Designing a minibinder against a ketopantoate reductase C-terminal domain-containing protein

The target is a ketopantoate reductase C-terminal domain-containing protein from Burkholderiaceae.

Target sequence: MWEKFLVNCTYNAVSAMGQISYGEMVKNPQTLNLLNDLRDECLLVAHALAIPLSQERAAELNQQIAQGMAQQKSSMAQDLMKGRQTEIDYLNGYLVREAQRLGLSLPKNEVVCALIKMLEHKNNAS

Starting binder sequence: NIRVTFTEEDREMILEHFRLTQPEKSEEEIEELADELMSAMTSREFKTKEEMNKAMFEAMLELGGI

The predicted pose of the binder on its target:
Amino acid sequence: MWEKFLVNCTYNAVSAMGQISYGEMVKNPQTLNLLNDLRDECLLVAHALAIPLSQERAAELNQQIAQGMAQQKSSMAQDLMKGRQTEIDYLNGYLVREAQRLGLSLPKNEVVCALIKMLEHKNNAS
Amino acid sequence: NIRVTFTEEDREMILEHFRLTQPEKSEEEIEELADELMSAMTSREFKTKEEMNKAMFEAMLELGGI
């Protein structure tokens, strides 16, 4: 359950912000670093909740998706292009709210939520 | 074509975004970053929402907003 959630909070949002495929994401150092930061923040919350999900396993999950779906963009990326509201509040937004309750700071997840909402706003203003 | 404009509400969202990502910077520096982002987006037109979104993301990466 947390494994799928972690993948959604990392690849789904980054693909949406950049309108890039999972394969492109891992080949660009800036987007790869962002993905890694988001993963580490997700793990911070998981560990505070006593979820047994290691960094090694989380990195393996990210790599498997990048290899298995290299040519695909996320459903969130598609939602943005169709002028739809994304699931960001239920994914990265949930993590931020849980972190606040736990006294943890997730700056990259906060930034991702803010940018996706800004993109939703601009896409609907056109 | 899509021509991007920014309202006062949009500008405040952008300022808050840069304050979040670069809390060590002065208000003057934050305003310069926001002005650079807005200028990058208003200086051109875009054929699609995808092109506009990519440009916003790339500008944010370049300016340290992510």

Every structure and outcome here is a computed prediction, and none has been tested by experiment.

We begin with D10→S, in the binder's first helix, and this mutant underperforms the starting design in silico. The aspartate forms a salt bridge with the target's K122 and a hydrogen bond to its H121. Serine, shorter and uncharged, only grazes H121, and the binder's N53 also loses its hydrogen bond to the target's N123. The missing charge is a likely cause, so the start remains our working design.

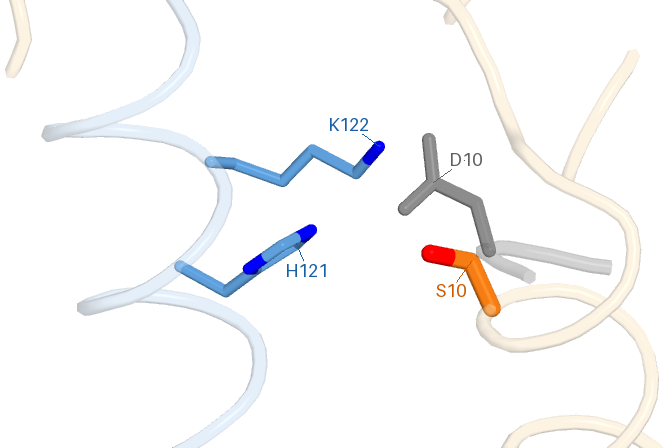
D10→S beside the target's H121 and K122, with the old side chain in gray, the new one in orange and target residues in blue. Dashes in these pictures mark polar contacts in a single prediction; the text goes by what most predictions agree on, which may be fewer bonds.

M52→S + F57→W, both in the third helix, is predicted to impair binding severely. In the working design, M52 rests against the target's K122, and F57 against its M17, G18 and T31. With one side chain shrunk and the other enlarged, the model cannot place the binder with confidence. Either swap could be responsible.

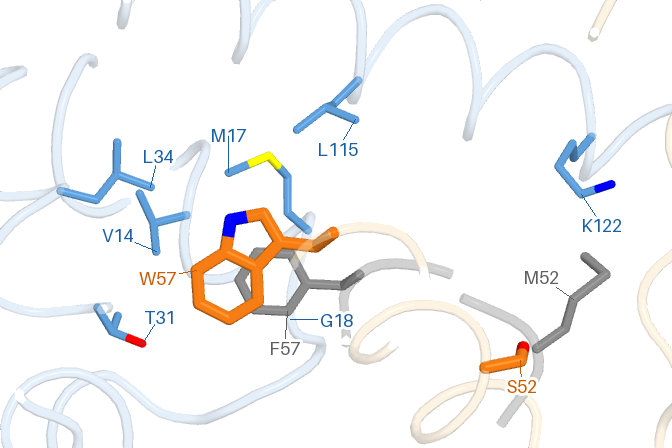
M52→S + F57→W, with target residues including M17, G18, T31 and K122.

The mutant L20→K + F57→L is far less likely to bind, by the model. L20, in the first helix, normally lies against the target's E110 and V111. A lysine might in principle pair with that glutamate, but no reliable complex emerges, and its effect cannot be separated from the removal of the ring at 57.

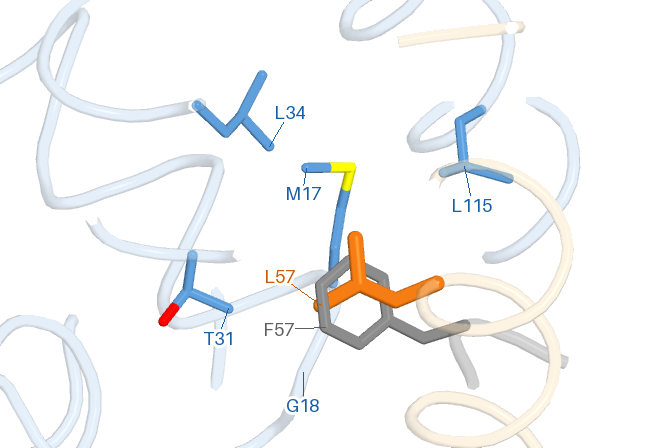
F57→L near the target's M17, G18, T31, L34 and L115.

Next comes K49→Q, in the third helix, which underperforms in silico. The lysine lies along the target's N123 and hydrogen-bonds to its backbone. Glutamine still touches N123 and hydrogen-bonds to it, but the binder's N53, a turn away, loses its own bond to N123 and its contact with the target's M81. The cost may lie in disturbing that neighbor.

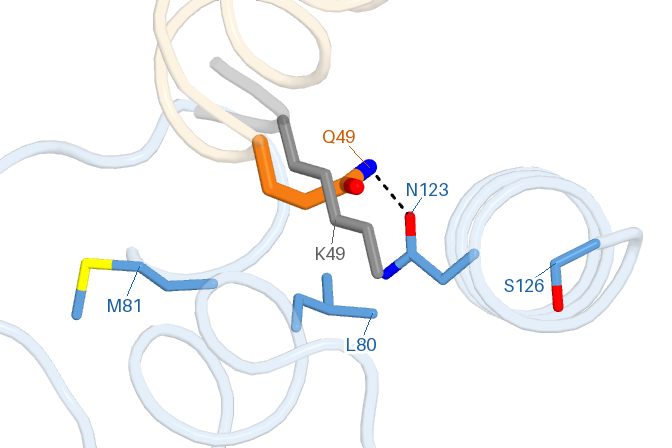
K49→Q with the target's L80, M81, N123 and S126.

With D10→L + N53→W, predicted binding is badly impaired. The first swap removes the charge facing the target's K122. The second puts a bulky ring system where a small amide fits against the target's M81 and L119 and bonds to N123. Either could explain why the binder finds no dependable position.

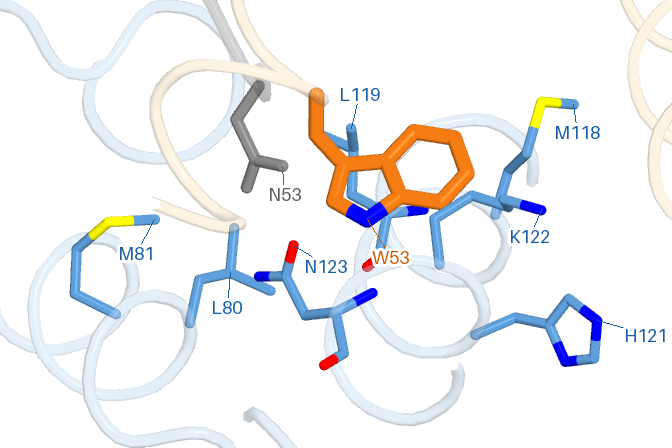
N53→W laid onto the earlier design's pose, near the target's M81, L119 and N123.

K49→E + N53→I performs about as well as the working design in silico. Both positions give up their hydrogen bonds to the target's N123. The glutamate now leans on the target's M81, while the isoleucine keeps L119 and exchanges M81 for Q19 and L80. New packing may offset the lost polar contacts, but with no net gain we keep neither swap.

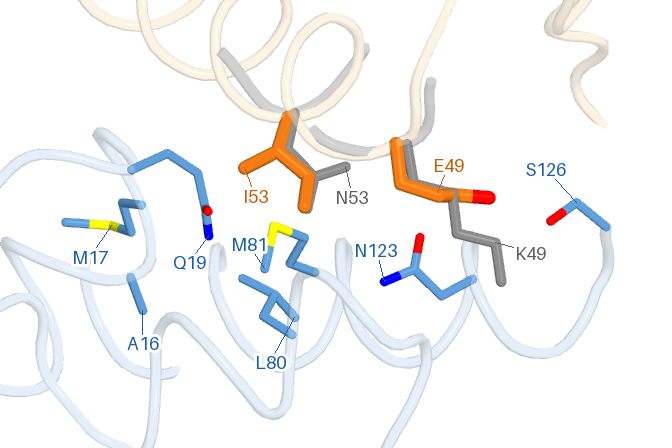
K49→E + N53→I among the target's Q19, L80, M81 and N123.

On its own, F57→S makes the binder much less likely to bind, by the model. Serine offers almost none of the nonpolar surface that phenylalanine presents to the target's M17, G18 and T31, and no credible complex forms. Since nothing else changes, this suggests that F57 is an anchor.

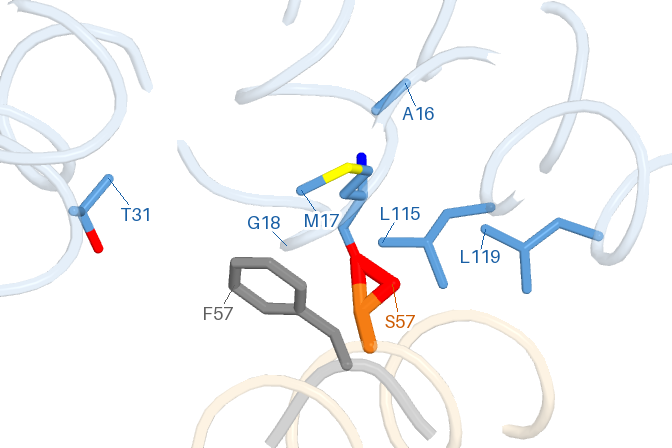
F57→S facing the target's M17, G18 and T31.

M56→Q + F57→V underperforms by a wide margin in silico. M56, in the third helix, covers the target's L119, and glutamine brings a polar tip to that greasy surface. Valine keeps position 57 hydrophobic but is much shorter than phenylalanine. The placement of the binder becomes uncertain, and we cannot divide the blame.

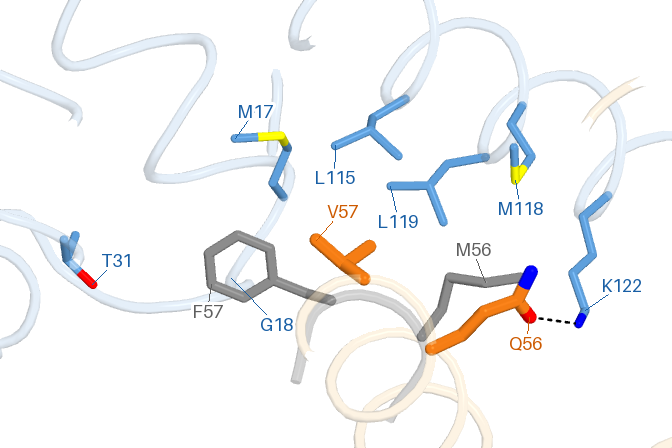
M56→Q + F57→V, with target residues including M17, G18, T31 and L119.

Now take F57→L alone, which is predicted to impair binding heavily. Even this fairly conservative swap leaves the model without a trustworthy complex, so hydrophobicity is apparently not enough. Glycine has no side chain, and a flat ring may suit the surface around the target's G18 better than a branched chain does. This swap would also suffice to explain the earlier result with L20→K.

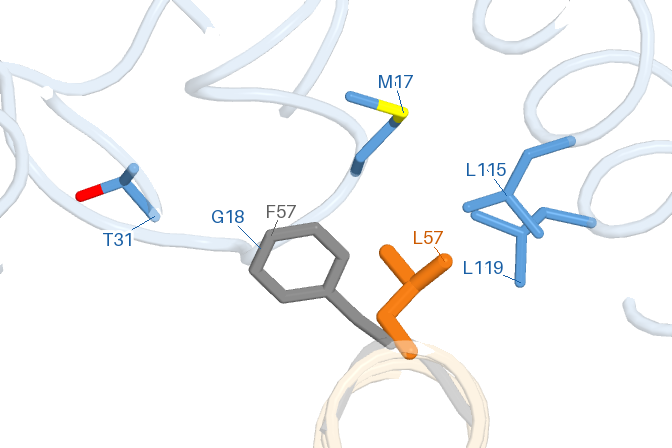
F57→L laid onto the earlier design's pose, by the target's M17, G18 and T31.

For M56→F + F57→L, binding is far less likely, by the model. An aromatic ring replaces the methionine that meets the target's L119, but the binder again has no settled position. A ring next door evidently does not compensate for the one removed at 57, and we learn little about M56→F itself.

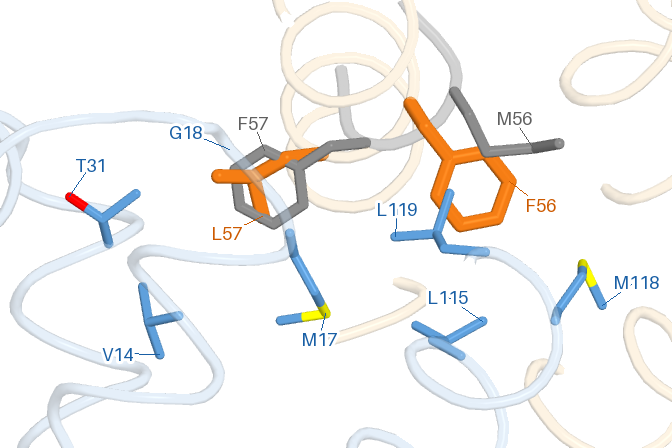
M56→F + F57→L, with target residues including M17, G18, L115 and L119.

Further along the third helix, M60→L underperforms in silico. Methionine spans the target's L115 and M118, whereas leucine reaches only L115. The binder's I66 also comes off L115, and its N53 loses the hydrogen bond to N123. The longer, unbranched chain seems to fit this hydrophobic patch better.

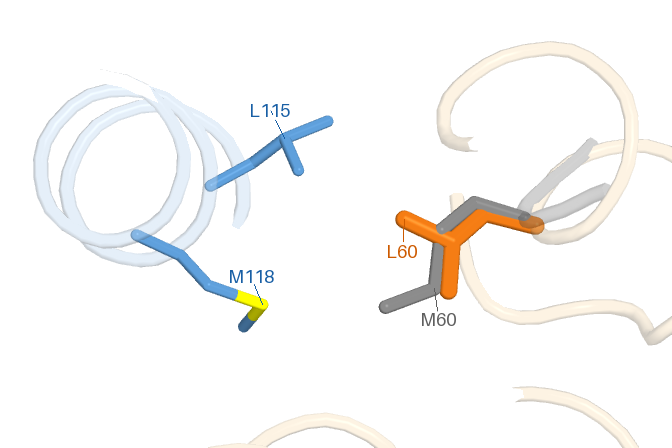
M60→L against the target's L115 and M118.

M13→Q + L61→M is predicted to improve binding greatly. In the first helix, glutamine keeps methionine's contact with the target's M118. In the third, M61 retains leucine's contact with the target's Q30 and extends to T31, plausibly thanks to its longer reach. The interface shifts elsewhere too: the binder's H17 gains the target's A114, K54 gains G18, and T21 moves from V111 to K108. The hydrogen bond from the binder's D10 to H121 and the salt bridge from its E50 to K73 both disappear. Neither swap can claim the credit alone, and both enter the working design.

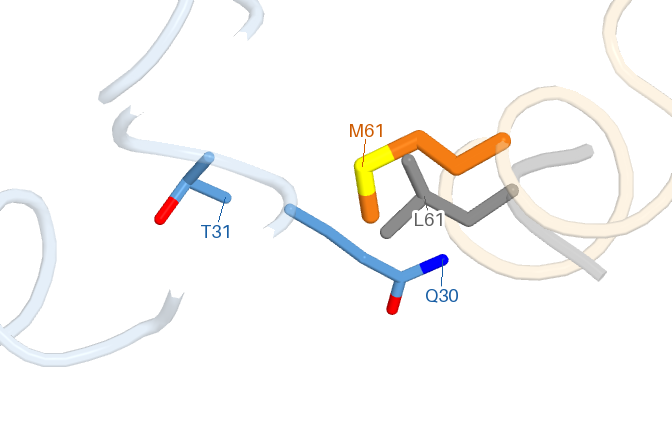
L61→M beside the target's Q30 and T31.

Against this new working design, H17→R underperforms sharply in silico. The histidine, in the first helix, sits on the target's V111, A114 and L115, all nonpolar. A long, charged arginine is probably hard to accommodate there, and the model offers no convincing complex.

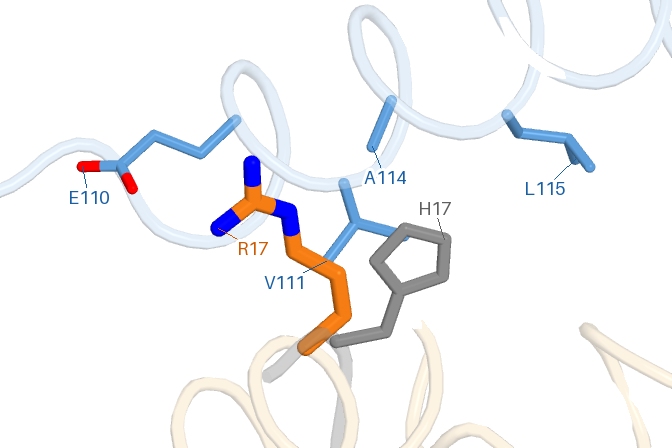
H17→R with the target's E110, V111, A114 and L115.

K49→R keeps the positive charge, yet the mutant is much less likely to bind, by the model. Arginine spreads over the target's M81, G83 and N123 but lacks lysine's hydrogen bond to the N123 backbone. As with glutamine here, the binder's N53 lets go of M81 and its bond to N123. The salt bridge between the binder's E50 and the target's K73 returns without rescuing the design. Precise geometry seems to matter more than charge alone.

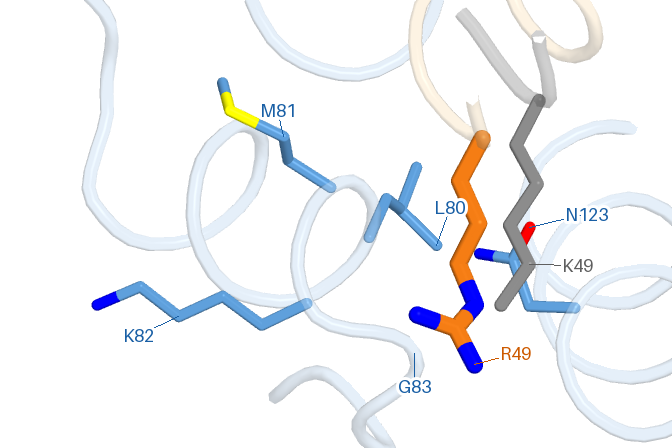
K49→R near the target's M81, G83 and N123.

The pair H17→I + I66→E is predicted to impair binding substantially. Isoleucine at 17 keeps the target's V111 and A114 but loses L115. At the binder's tail, I66 has been nestled among the target's M17, L34, V111 and V112, with a backbone hydrogen bond to K108; glutamate abandons all of this and only brushes N33. The binder's E16 also ends up near the like-charged E110 of the target. Putting a charge into a hydrophobic site is the natural suspect, though neither swap is tested alone.

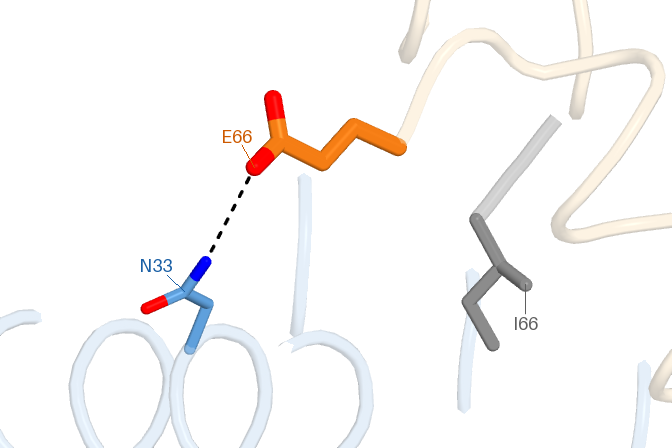
I66→E and the target's N33, with the old binder laid onto the new pose.

N53→I, this time by itself, underperforms markedly in silico. Isoleucine touches the target's M17, Q19, L80 and L119, but gives up M81 and the hydrogen bond to N123. The binder's K54 and M61 also lose their recently gained contacts with G18 and T31. The earlier even result came with K49→E and before M13→Q + L61→M, and either difference could matter. Here, broader packing apparently cannot replace a well-placed amide.

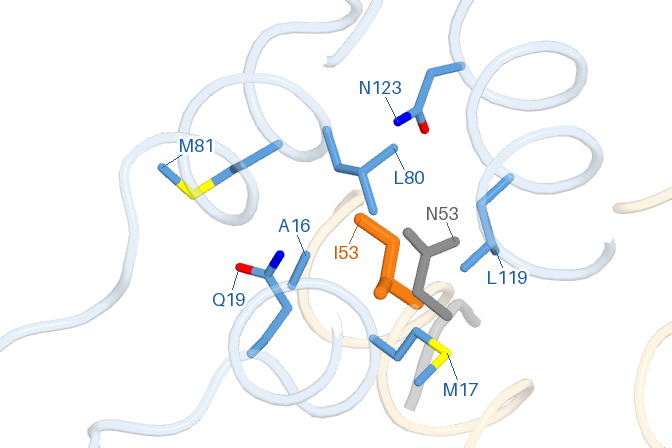
N53→I among the target's M17, Q19, L80, M81, L119 and N123.

With H17→N, the mutant outperforms the working design in silico. The smaller asparagine touches only the target's V111, releasing A114 and L115, and the first helix resettles. The binder's Q13 moves from M118 to A114, L20 gains P107, and T21 returns from K108 to V111, while F6 loses a contact with K122. A compact, neutral residue may give its neighbors room, although the contacts do not clearly explain the gain. We carry H17→N forward.

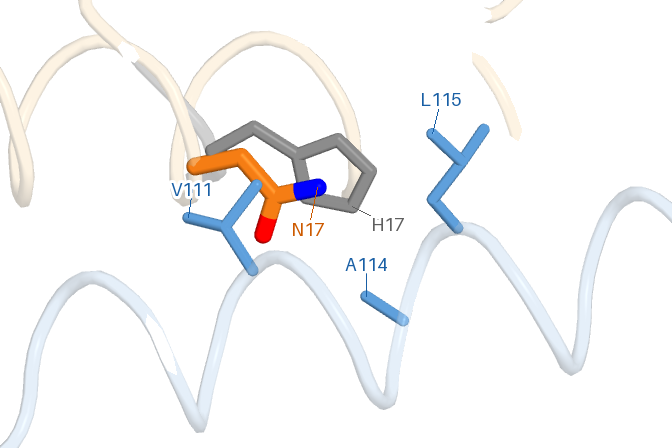
H17→N by the target's V111, A114 and L115.

D10→L, now as a single swap, leaves the binder far less likely to bind, by the model. The aspartate at this stage rests on the target's M118 and keeps its salt bridge with K122. Leucine might suit the methionine but cannot pair with the lysine, and no reliable complex is found. Together with the serine result, this points to a need for the negative charge.

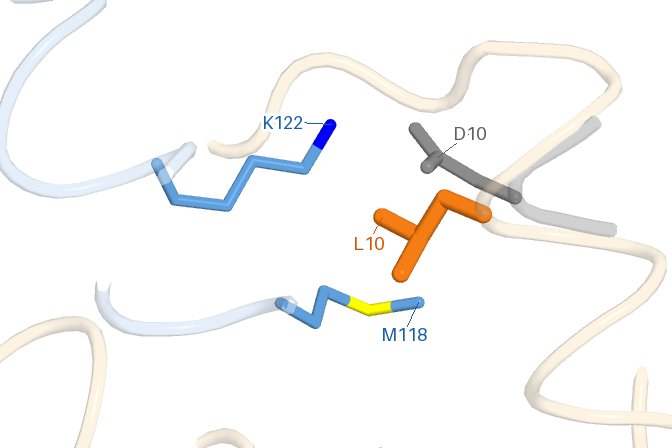
D10→L laid onto the earlier design's pose, near the target's M118 and K122.

In the binder's tail, G65→I is predicted to impair binding considerably. Glycine only skims the target's K108, and isoleucine makes similarly little contact with V111. Meanwhile the binder's D10 loses M118, Q13 loses A114, and N17 slides from V111 to A114. The local contacts explain little, but glycine may permit a backbone shape that a branched residue resists.

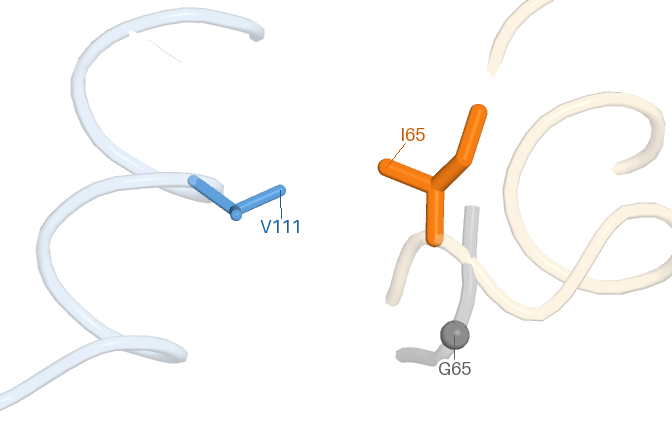
G65→I next to the target's V111.

The best design overall therefore carries M13→Q + H17→N + L61→M. It far outperforms the start in silico, and the model is confident in its interface.

Final binder sequence: NIRVTFTEEDREQILENFRLTQPEKSEEEIEELADELMSAMTSREFKTKEEMNKAMFEAMMELGGI

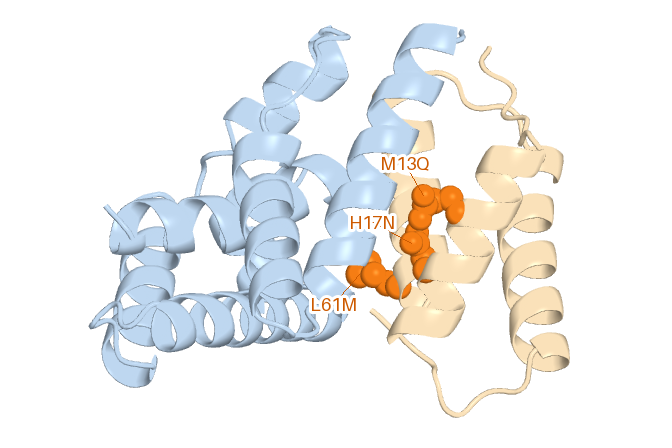
The whole final complex, with the target in pale blue, the binder in pale orange and the side chains that differ from the start as orange spheres.

So what does this target want? The predictions favor a hydrophobic center built on the binder's third helix. Phenylalanine at 57 lies against the target's M17, G18, T31 and L34, and every mutant that replaces it fares much worse. Methionine is preferred to leucine at 60, over the target's L115. The binder's I14, M56 and I66 extend this nonpolar surface, though none is tested in isolation.

Around that center, the predictions favor specific polar partners: aspartate at 10 for the target's K122, and lysine at 49 with asparagine at 53 for its N123. They also favor a small, neutral asparagine at 17, glycine at 65, and the combination of glutamine at 13 with methionine at 61.

They argue against removing the ring at 57 or the charge at 10, against arginine at 17 or 49, and probably against a charge at 66. And be wary of judging a swap by how much of the target it touches: arginine at 49 and isoleucine at 53 each reach more widely, yet as single swaps both lose a hydrogen bond to the target's N123 and are predicted to bind much less well.